Designing a minibinder against a Flavobacterium GreA/GreB domain protein

The starting design is a 90-residue helical minibinder that lays its first helix across its target, a Flavobacterium protein containing a transcription elongation factor GreA/GreB C-terminal domain.

Target sequence: MNPIPTLTLNDYTILRDLIKNNTDARIAKEVNQLSSELNRAIIDKTDKPIAETIVQINSNVEVEDIKTGQKLKIKIVLPRESNVKEGKISVFAPLSVALIGFSKNDEVVWEMPAGVKNIKIVEVTN

Starting binder sequence: MNKDKFIFILEVLLMLIENSRLKFSSEIGPEDELYKKFMDQYDRAIKKLIEVKEKGEASEEAEEEVKKAVKKFFKEIDKLEEKLEKRRKQ

Backbone model:
Amino acid sequence: MNPIPTLTLNDYTILRDLIKNNTDARIAKEVNQLSSELNRAIIDKTDKPIAETIVQINSNVEVEDIKTGQKLKIKIVLPRESNVKEGKISVFAPLSVALIGFSKNDEVVWEMPAGVKNIKIVEVTN
Amino acid sequence: MNKDKFIFILEVLLMLIENSRLKFSSEIGPEDELYKKFMDQYDRAIKKLIEVKEKGEASEEAEEEVKKAVKKFFKEIDKLEEKLEKRRKQ
């Protein structure tokens, strides 16, 4: 079970707008998963910058498969900005949903077709 | 290759293929013929990779099946993206 994510107010607002404005039934499962995470998130409204350590929209993230030590680098982007050849992964992707709101050294569960995988966040660059 | 490493590679490839679906859905509607062509390629690729993952074998044959399916998928997707780009210039 993943810990409680923490989002900036800016990210929360952008993501809620994406969810609210979605009329596309083809991605309803992904939208519902993101909505569920936002429903339980803590929203950091303080003047303190959390931006340097929290995975958010436009973060470059390196993750490690805890079982094998294999690493993967991605950038989390808005849906229309995604480009697999550049490693830019939509905020609606299950991997992005698993990562948003967490920090370096956090361990999260990535839900995939036919299974789940435990991954560790090894680097976040904002 | 090592079985655990092969499975991780399959998982990354499945994620990349799935992300392509999210991108196409963000750009074109479900009744668009280009989306229908995309989904045909998507369904074929996803089915093959899941079948290979469920067998759990890291054989040379399994690796070749994955390579062929992924190469075909992205080759066809590149063609569809080119058609979308031409459509936007008009």
């Amino acid at each position: 079970m993943n810990p409680i994510p923490t989002l900036t107010l800016n990210d929360y607002t952008i993501l809620r707008d994406l969810i609210k404005n979605n009329t596309d039934a083809r991605i309803a499962k992904e939208v519902n998963q993101l909505s569920s995470e936002l429903n339980r998130a803590i929203i950091d409204k303080t003047d303190k910058p959390i931006a340097e350590t929290i995975v958010q929209i436009n973060s470059n993230v390196e993750v490690e498969d805890i079982k094998t030590g294999q690493k993967l680098k991605i950038k989390i982007v808005l849906p229309r900005e995604s480009n697999v050849k550049e490693g830019k992964i939509s905020v609606f992707a299950p991997l992005s949903v698993a990562l948003i709101g967490f920090s370096k050294n956090d361990e999260v569960v990535w839900e995939m077709p036919a299974g789940v995988k435990n991954i560790k966040i090894v680097e976040v660059t904002n | 290759m090592n079985k655990d490493k092969f499975i991780f590679i399959l998982e990354v490839l499945l994620m990349l293929i799935e992300n392509s679906r999210l991108k196409f859905s963000s750009e074109i509607g479900p009744e668009d013929e280009l989306y229908k062509k995309f989904m045909d390629q998507y369904d074929r690729a996803i089915k093959k990779l899941i079948e290979v993952k469920e067998k759990g074998e890291a054989s040379e044959e399994a690796e070749e099946e994955v390579k062929k399916a992924v190469k075909k998928f992205f080759k066809e997707i590149d063609k569809l993206e080119e058609k979308l780009e031409k459509r936007r210039k008009q």

All structures here are computed, as is every verdict on whether binding rises, falls or holds; nothing is measured.

Binder F8, E11, V12 and M15 lie over the target's strands, while L22 rests near target F92. Binder R21, the loop after helix 1 and Y35 gather around target R26. Each variant edits the incumbent, the best design so far, and is compared with it.

Q: Will M15L with Y35H let the binder engage the target more strongly?

A: No, far less strongly, by prediction. On helix 1, L15 keeps target W110 but trades I89 for L95. On helix 2, H35 still touches target R26 and adds a hydrogen bond, while binder G29 loses its bond to R26. Either edit could be responsible.

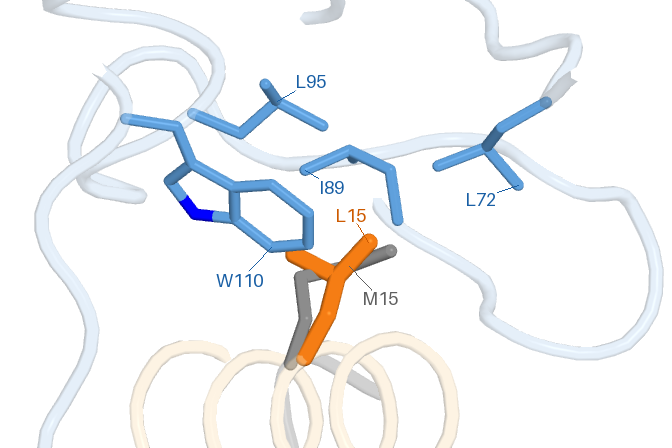
M15L beside target L72, I89, L95 and W110, with the old side chain gray, the new one orange and target residues blue. These views use one predicted model apiece and draw its polar contacts as dashes; some don't hold up in repeat predictions, and the text doesn't count them.

Q: What is the binding consequence of N19F with R21L?

A: Predicted binding is greatly reduced, with no reliable placement on the target. Binder N19 had hydrogen-bonded to the backbone of target S90, and R21 had formed a salt bridge with target E30. Neither hydrophobic replacement can supply those bonds.

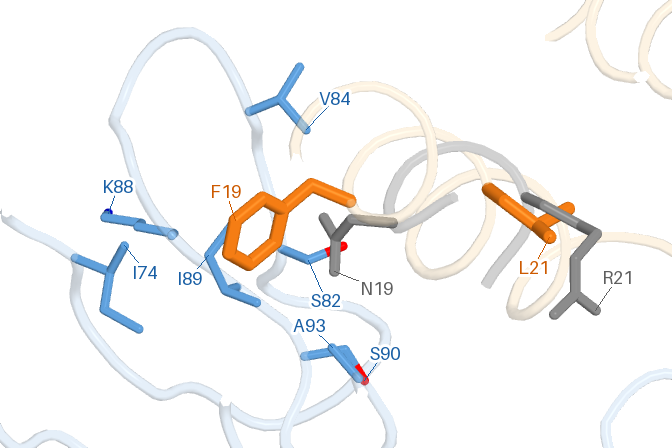
N19F and R21L laid onto the earlier design's pose, with target V84, I89 and S90.

Q: Do R21Q and S26R make the association less stable?

A: Yes, it is predicted to be far less stable, and its geometry is uncertain. Glutamine lacks the charge that paired binder R21 with target E30. Binder S26 had bonded through its backbone to target R80, and arginine there may bring unwelcome positive charge.

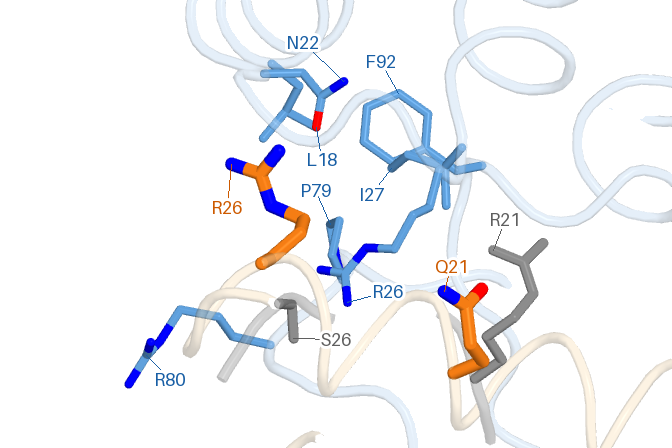
S26R and R21Q with target R26, P79 and R80.

Q: How does binding shift, if at all, with L22F and I28F?

A: It shifts downward in the model. F22 touches the same target residues as leucine did: I27, E30, S90, F92 and A93. In the binder's loop, position 28 loses its backbone bond to target R26, as does G29, suggesting that added bulk unsettles the loop.

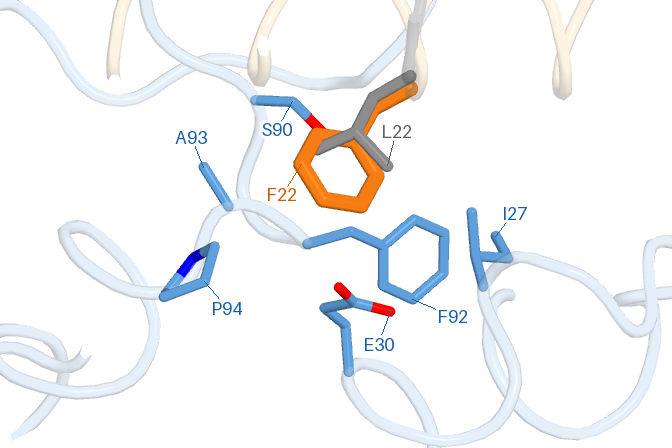
L22F among target I27, E30, F92 and A93.

Q: Will E11D with N19W strengthen engagement?

A: No, it is predicted to be much weaker. The shorter D11 keeps the salt bridge to target K117. W19 leaves target V84 and I89 for the patch around F92, the binder shifts, and its R21 loses target R26 and E30. The tryptophan probably does not fit where asparagine sat.

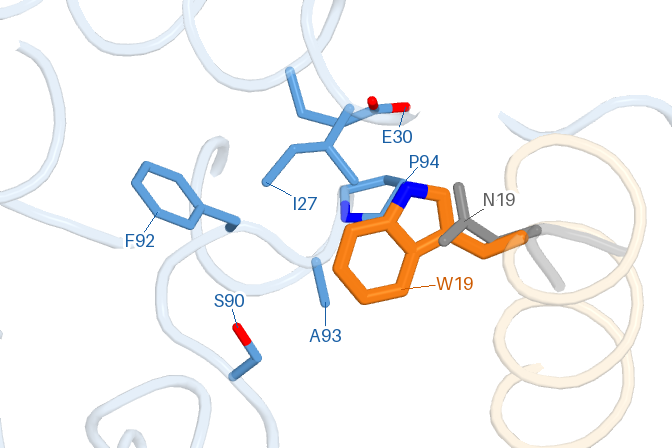
N19W with target I27, E30 and F92, the old binder laid onto the new pose.

Q: What do E11R and R21E do to binding?

A: They sharply reduce predicted binding, leaving no trustworthy pose. Both reverse a charge in a salt bridge. In the old arrangement, binder R11 would face target K117 and binder E21 would face target E30, so repulsion is plausible.

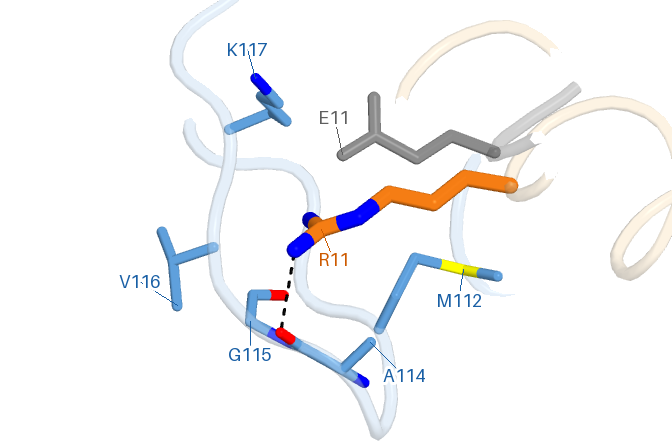
E11R near target M112 and K117.

Q: Do F8W and S25T destabilise the association?

A: No, the modelled association becomes more stable. W8 keeps phenylalanine's contacts with target D65, Q70 and K117, and extends to K71, L72, W110 and I119. T25 retains the backbone bond to target R26 and now nestles against R26 and I27. Both appear to cover more target surface, and this variant becomes the incumbent.

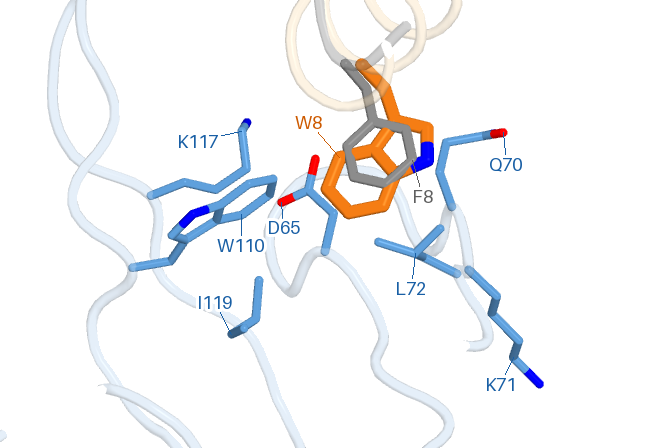
F8W among target D65, Q70, L72, W110 and K117.

Q: Can you say how binding shifts with M15F and S26E?

A: Downward, by prediction. F15 adds target L72 and I74 to methionine's I89, L95 and W110. E26 leans on target P79 but loses serine's backbone bond to R80, a loss that may outweigh the added hydrophobic contact.

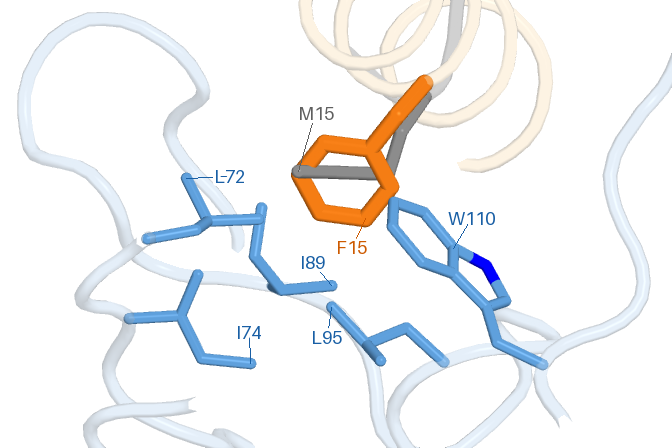
M15F among target L72, I74, I89, L95 and W110.

Q: Will E11F with T25S make the binder engage more strongly?

A: No, about as strongly, in the model. F11 gives up the salt bridge to target K117 but spreads over W110, M112 and G115 through K117. S25 keeps its backbone bond to target R26 while losing threonine's close fit. Nonpolar contact may make up for these losses.

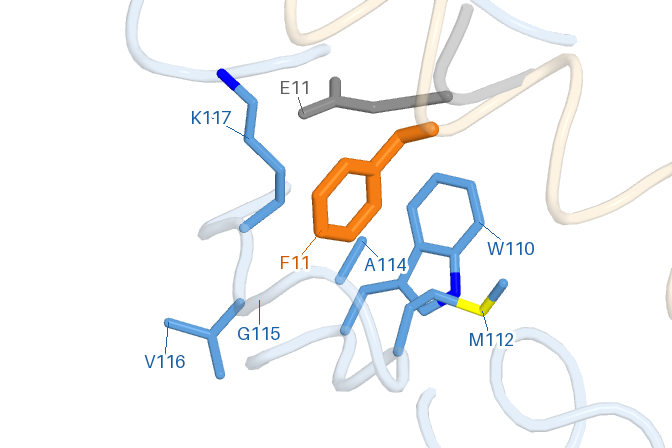
E11F beside target W110, M112 and K117.

Q: What follows for binding from L16I with T25N?

A: Predicted binding is reduced. I16 still touches target V84, and N25 keeps threonine's contacts with target R26 and I27. Binder K23 exchanges its hydrogen bond to target S82 for simple contact, but these small differences do not clearly explain the decline.

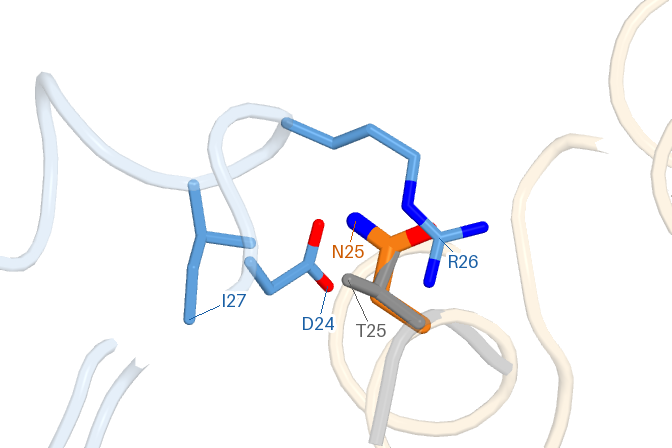
T25N near target D24, R26 and I27.

Q: Do S20D and Y35A make the complex less stable?

A: Yes, much less stable, as computed. D20 presses a charge against hydrophobic target V84, which serine only grazed. A35 scarcely reaches target R26, and binder R21 and T25 lose their hydrogen bonds to that residue. The tyrosine ring may help hold R26 in place.

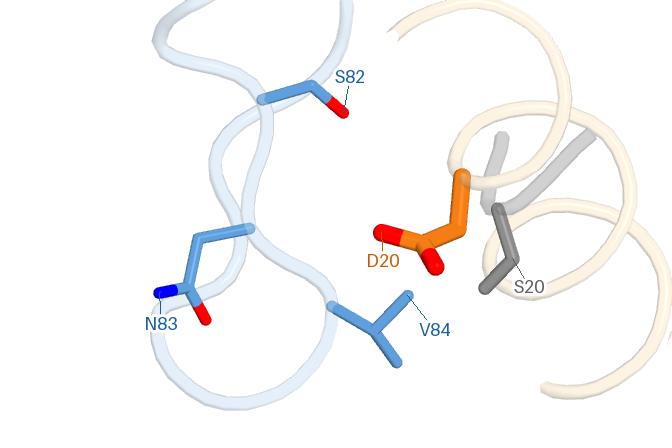
S20D beside target S82, N83 and V84.

Q: Which way, if any, does binding move with E11K and D78E?

A: It is predicted to move downward. K11 bonds to the backbone of target W110 and G115, but replaces the salt bridge to K117 with a like charge. On helix 3, E78 preserves the salt bridge to target K85, making position 11 the likelier cause.

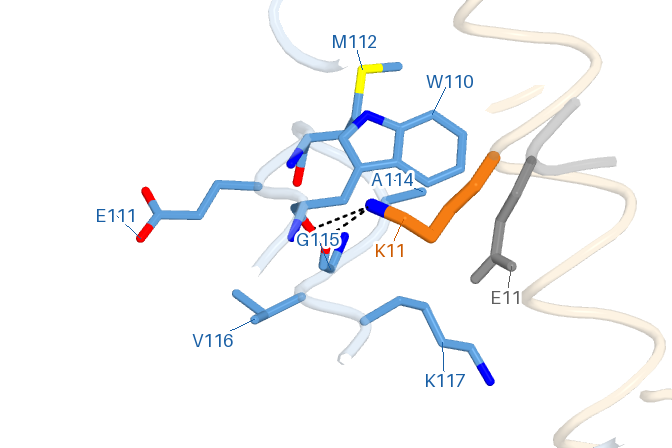
E11K near target W110, G115 and K117.

Q: Will W8V with N19I tighten the binder's hold?

A: No, the predicted hold is far weaker, with no dependable pose. Valine is too small to cover the target strands as W8 did. Isoleucine's branched side chain cannot reproduce the hydrogen bonds from binder N19 to the backbone of target K88 and S90.

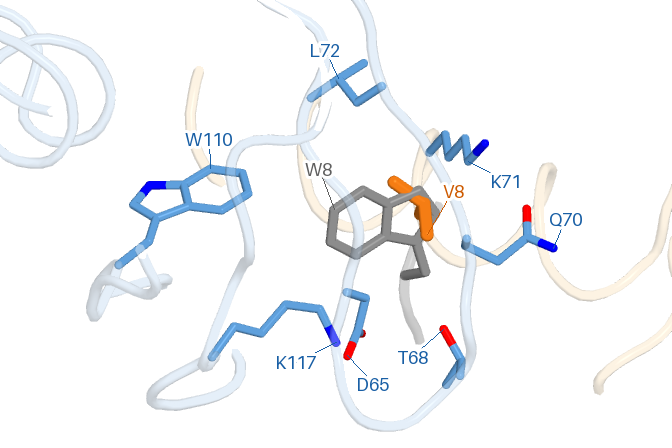
W8V with target D65, Q70, L72, W110 and K117.

Q: What is the effect of N19A with K23Q on binding?

A: Predicted binding is enhanced. A19 gives up asparagine's hydrogen bonds and its contact with target V84, touching only I89. Q23 rests on target S82 and bonds to the backbone of V84, whereas lysine bonded to that of S82. The smaller alanine may let the helix settle better, though either edit could carry the gain. This variant is the new incumbent.

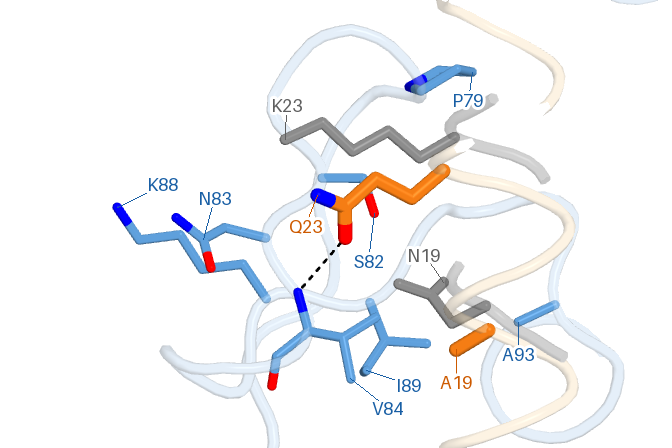
N19A and K23Q with target S82, V84 and I89.

Q: Do K37E and I50L weaken the association?

A: Yes, it is predicted to be less stable. Both lie on helix 2. Position 37 stays clear of the target, while position 50 goes from brushing target P113 and A114 to brushing only A114. The contacts offer little explanation.

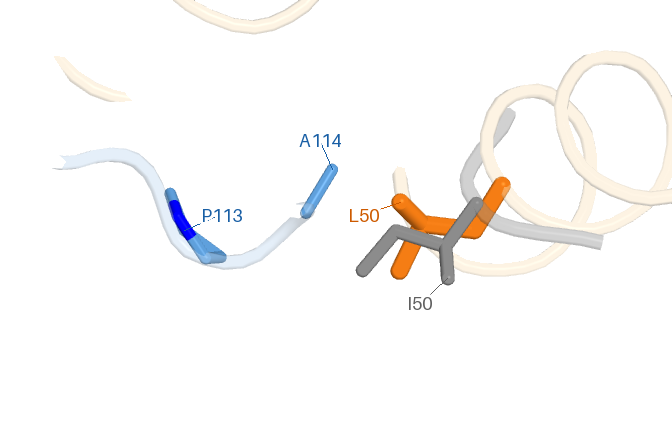
I50L near target P113 and A114.

Q: How does binding shift with E11Q and A19F?

A: Steeply downward, in the model. Q11 loses the salt bridge to target K117 and bonds to the backbone of W110. F19 adds target A93 to I89, while binder L22 loses target F92. Since that salt bridge was dispensable in the E11F variant, crowding at 19 is the stronger suspect.

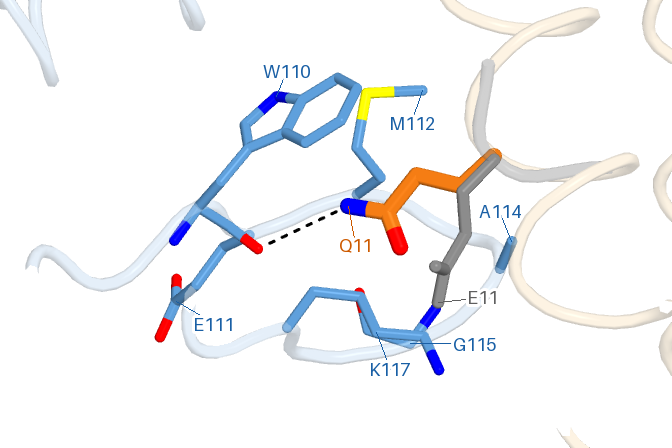
E11Q near target W110, M112 and K117.

Q: Will L22K with Y35V improve engagement?

A: No, predicted engagement falls drastically, and the binder cannot be placed with confidence. Lysine brings charge to where leucine met target I27, F92 and A93, and valine removes the ring that lay against target R26. Both could plausibly hurt.

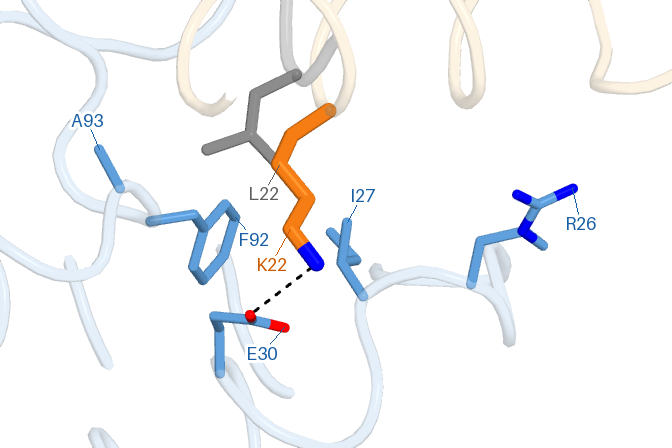
L22K with target I27, E30, F92 and A93.

Q: What do E11I and A69V mean for binding?

A: Predicted binding is essentially unaltered. I11 trades the salt bridge for contact with target W110 while still touching M112 and K117, again suggesting that a hydrophobic residue can serve here. Position 69, on helix 3, has no lasting target contact with either side chain.

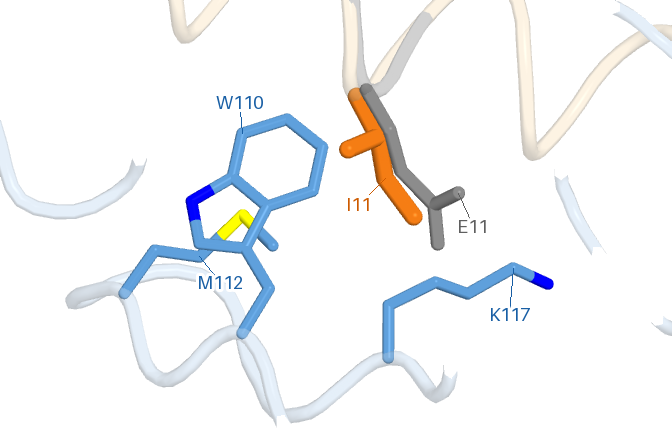
E11I beside target W110, M112 and K117.

Q: Do M15F and S20A make the association less stable?

A: No, predicted stability is about the same. F15 adds target I74 and I89 to methionine's contacts, but binder W8 loses target I119 and L22 loses F92. A20, like serine, only skims target V84. This suggests that F15 is tolerable and that S26E drove the earlier decline.

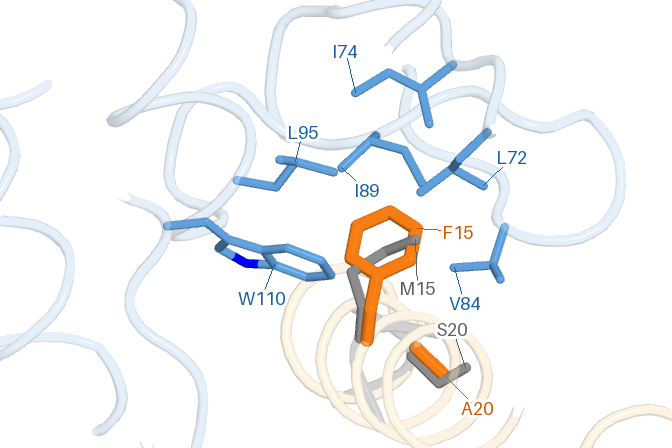
M15F and S20A with target L72, I74, V84, I89 and W110.

The best design overall carries F8W, S25T, N19A and K23Q. It has a confidently modelled interface and is predicted to bind better than the start.

Final binder sequence: MNKDKFIWILEVLLMLIEASRLQFTSEIGPEDELYKKFMDQYDRAIKKLIEVKEKGEASEEAEEEVKKAVKKFFKEIDKLEEKLEKRRKQ

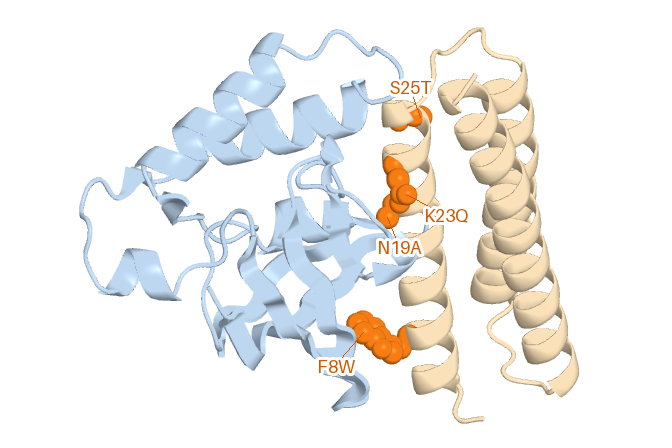
The final complex, with the target pale blue, the binder pale orange and side chains that differ from the start as orange spheres.

Because edits came in pairs, what this target wants at any single position is an inference. Over its strands, the predictions favor a large aromatic at binder position 8, reaching target L72 and W110, and methionine at 15, where phenylalanine also seems acceptable. Position 11 accepts glutamate paired with target K117 or a hydrophobic residue, whereas both variants with positive charge there fare worse.

Near target I89 and V84, the predictions favor a small residue at binder 19, together with glutamine at 23 to bond to the target backbone. Every variant with phenylalanine, tryptophan or isoleucine at 19 fares far worse. Binder 20 is best kept small and uncharged.

Around target R26, E30 and F92, the predictions favor keeping binder R21 for its salt bridge, L22 for its hydrophobic fit and Y35 for its ring, with a small hydroxyl side chain at 25. They argue against charge at 22 or 26, added bulk at 22 and 28 together, and edits that loosen the backbone hydrogen bonds around target R26.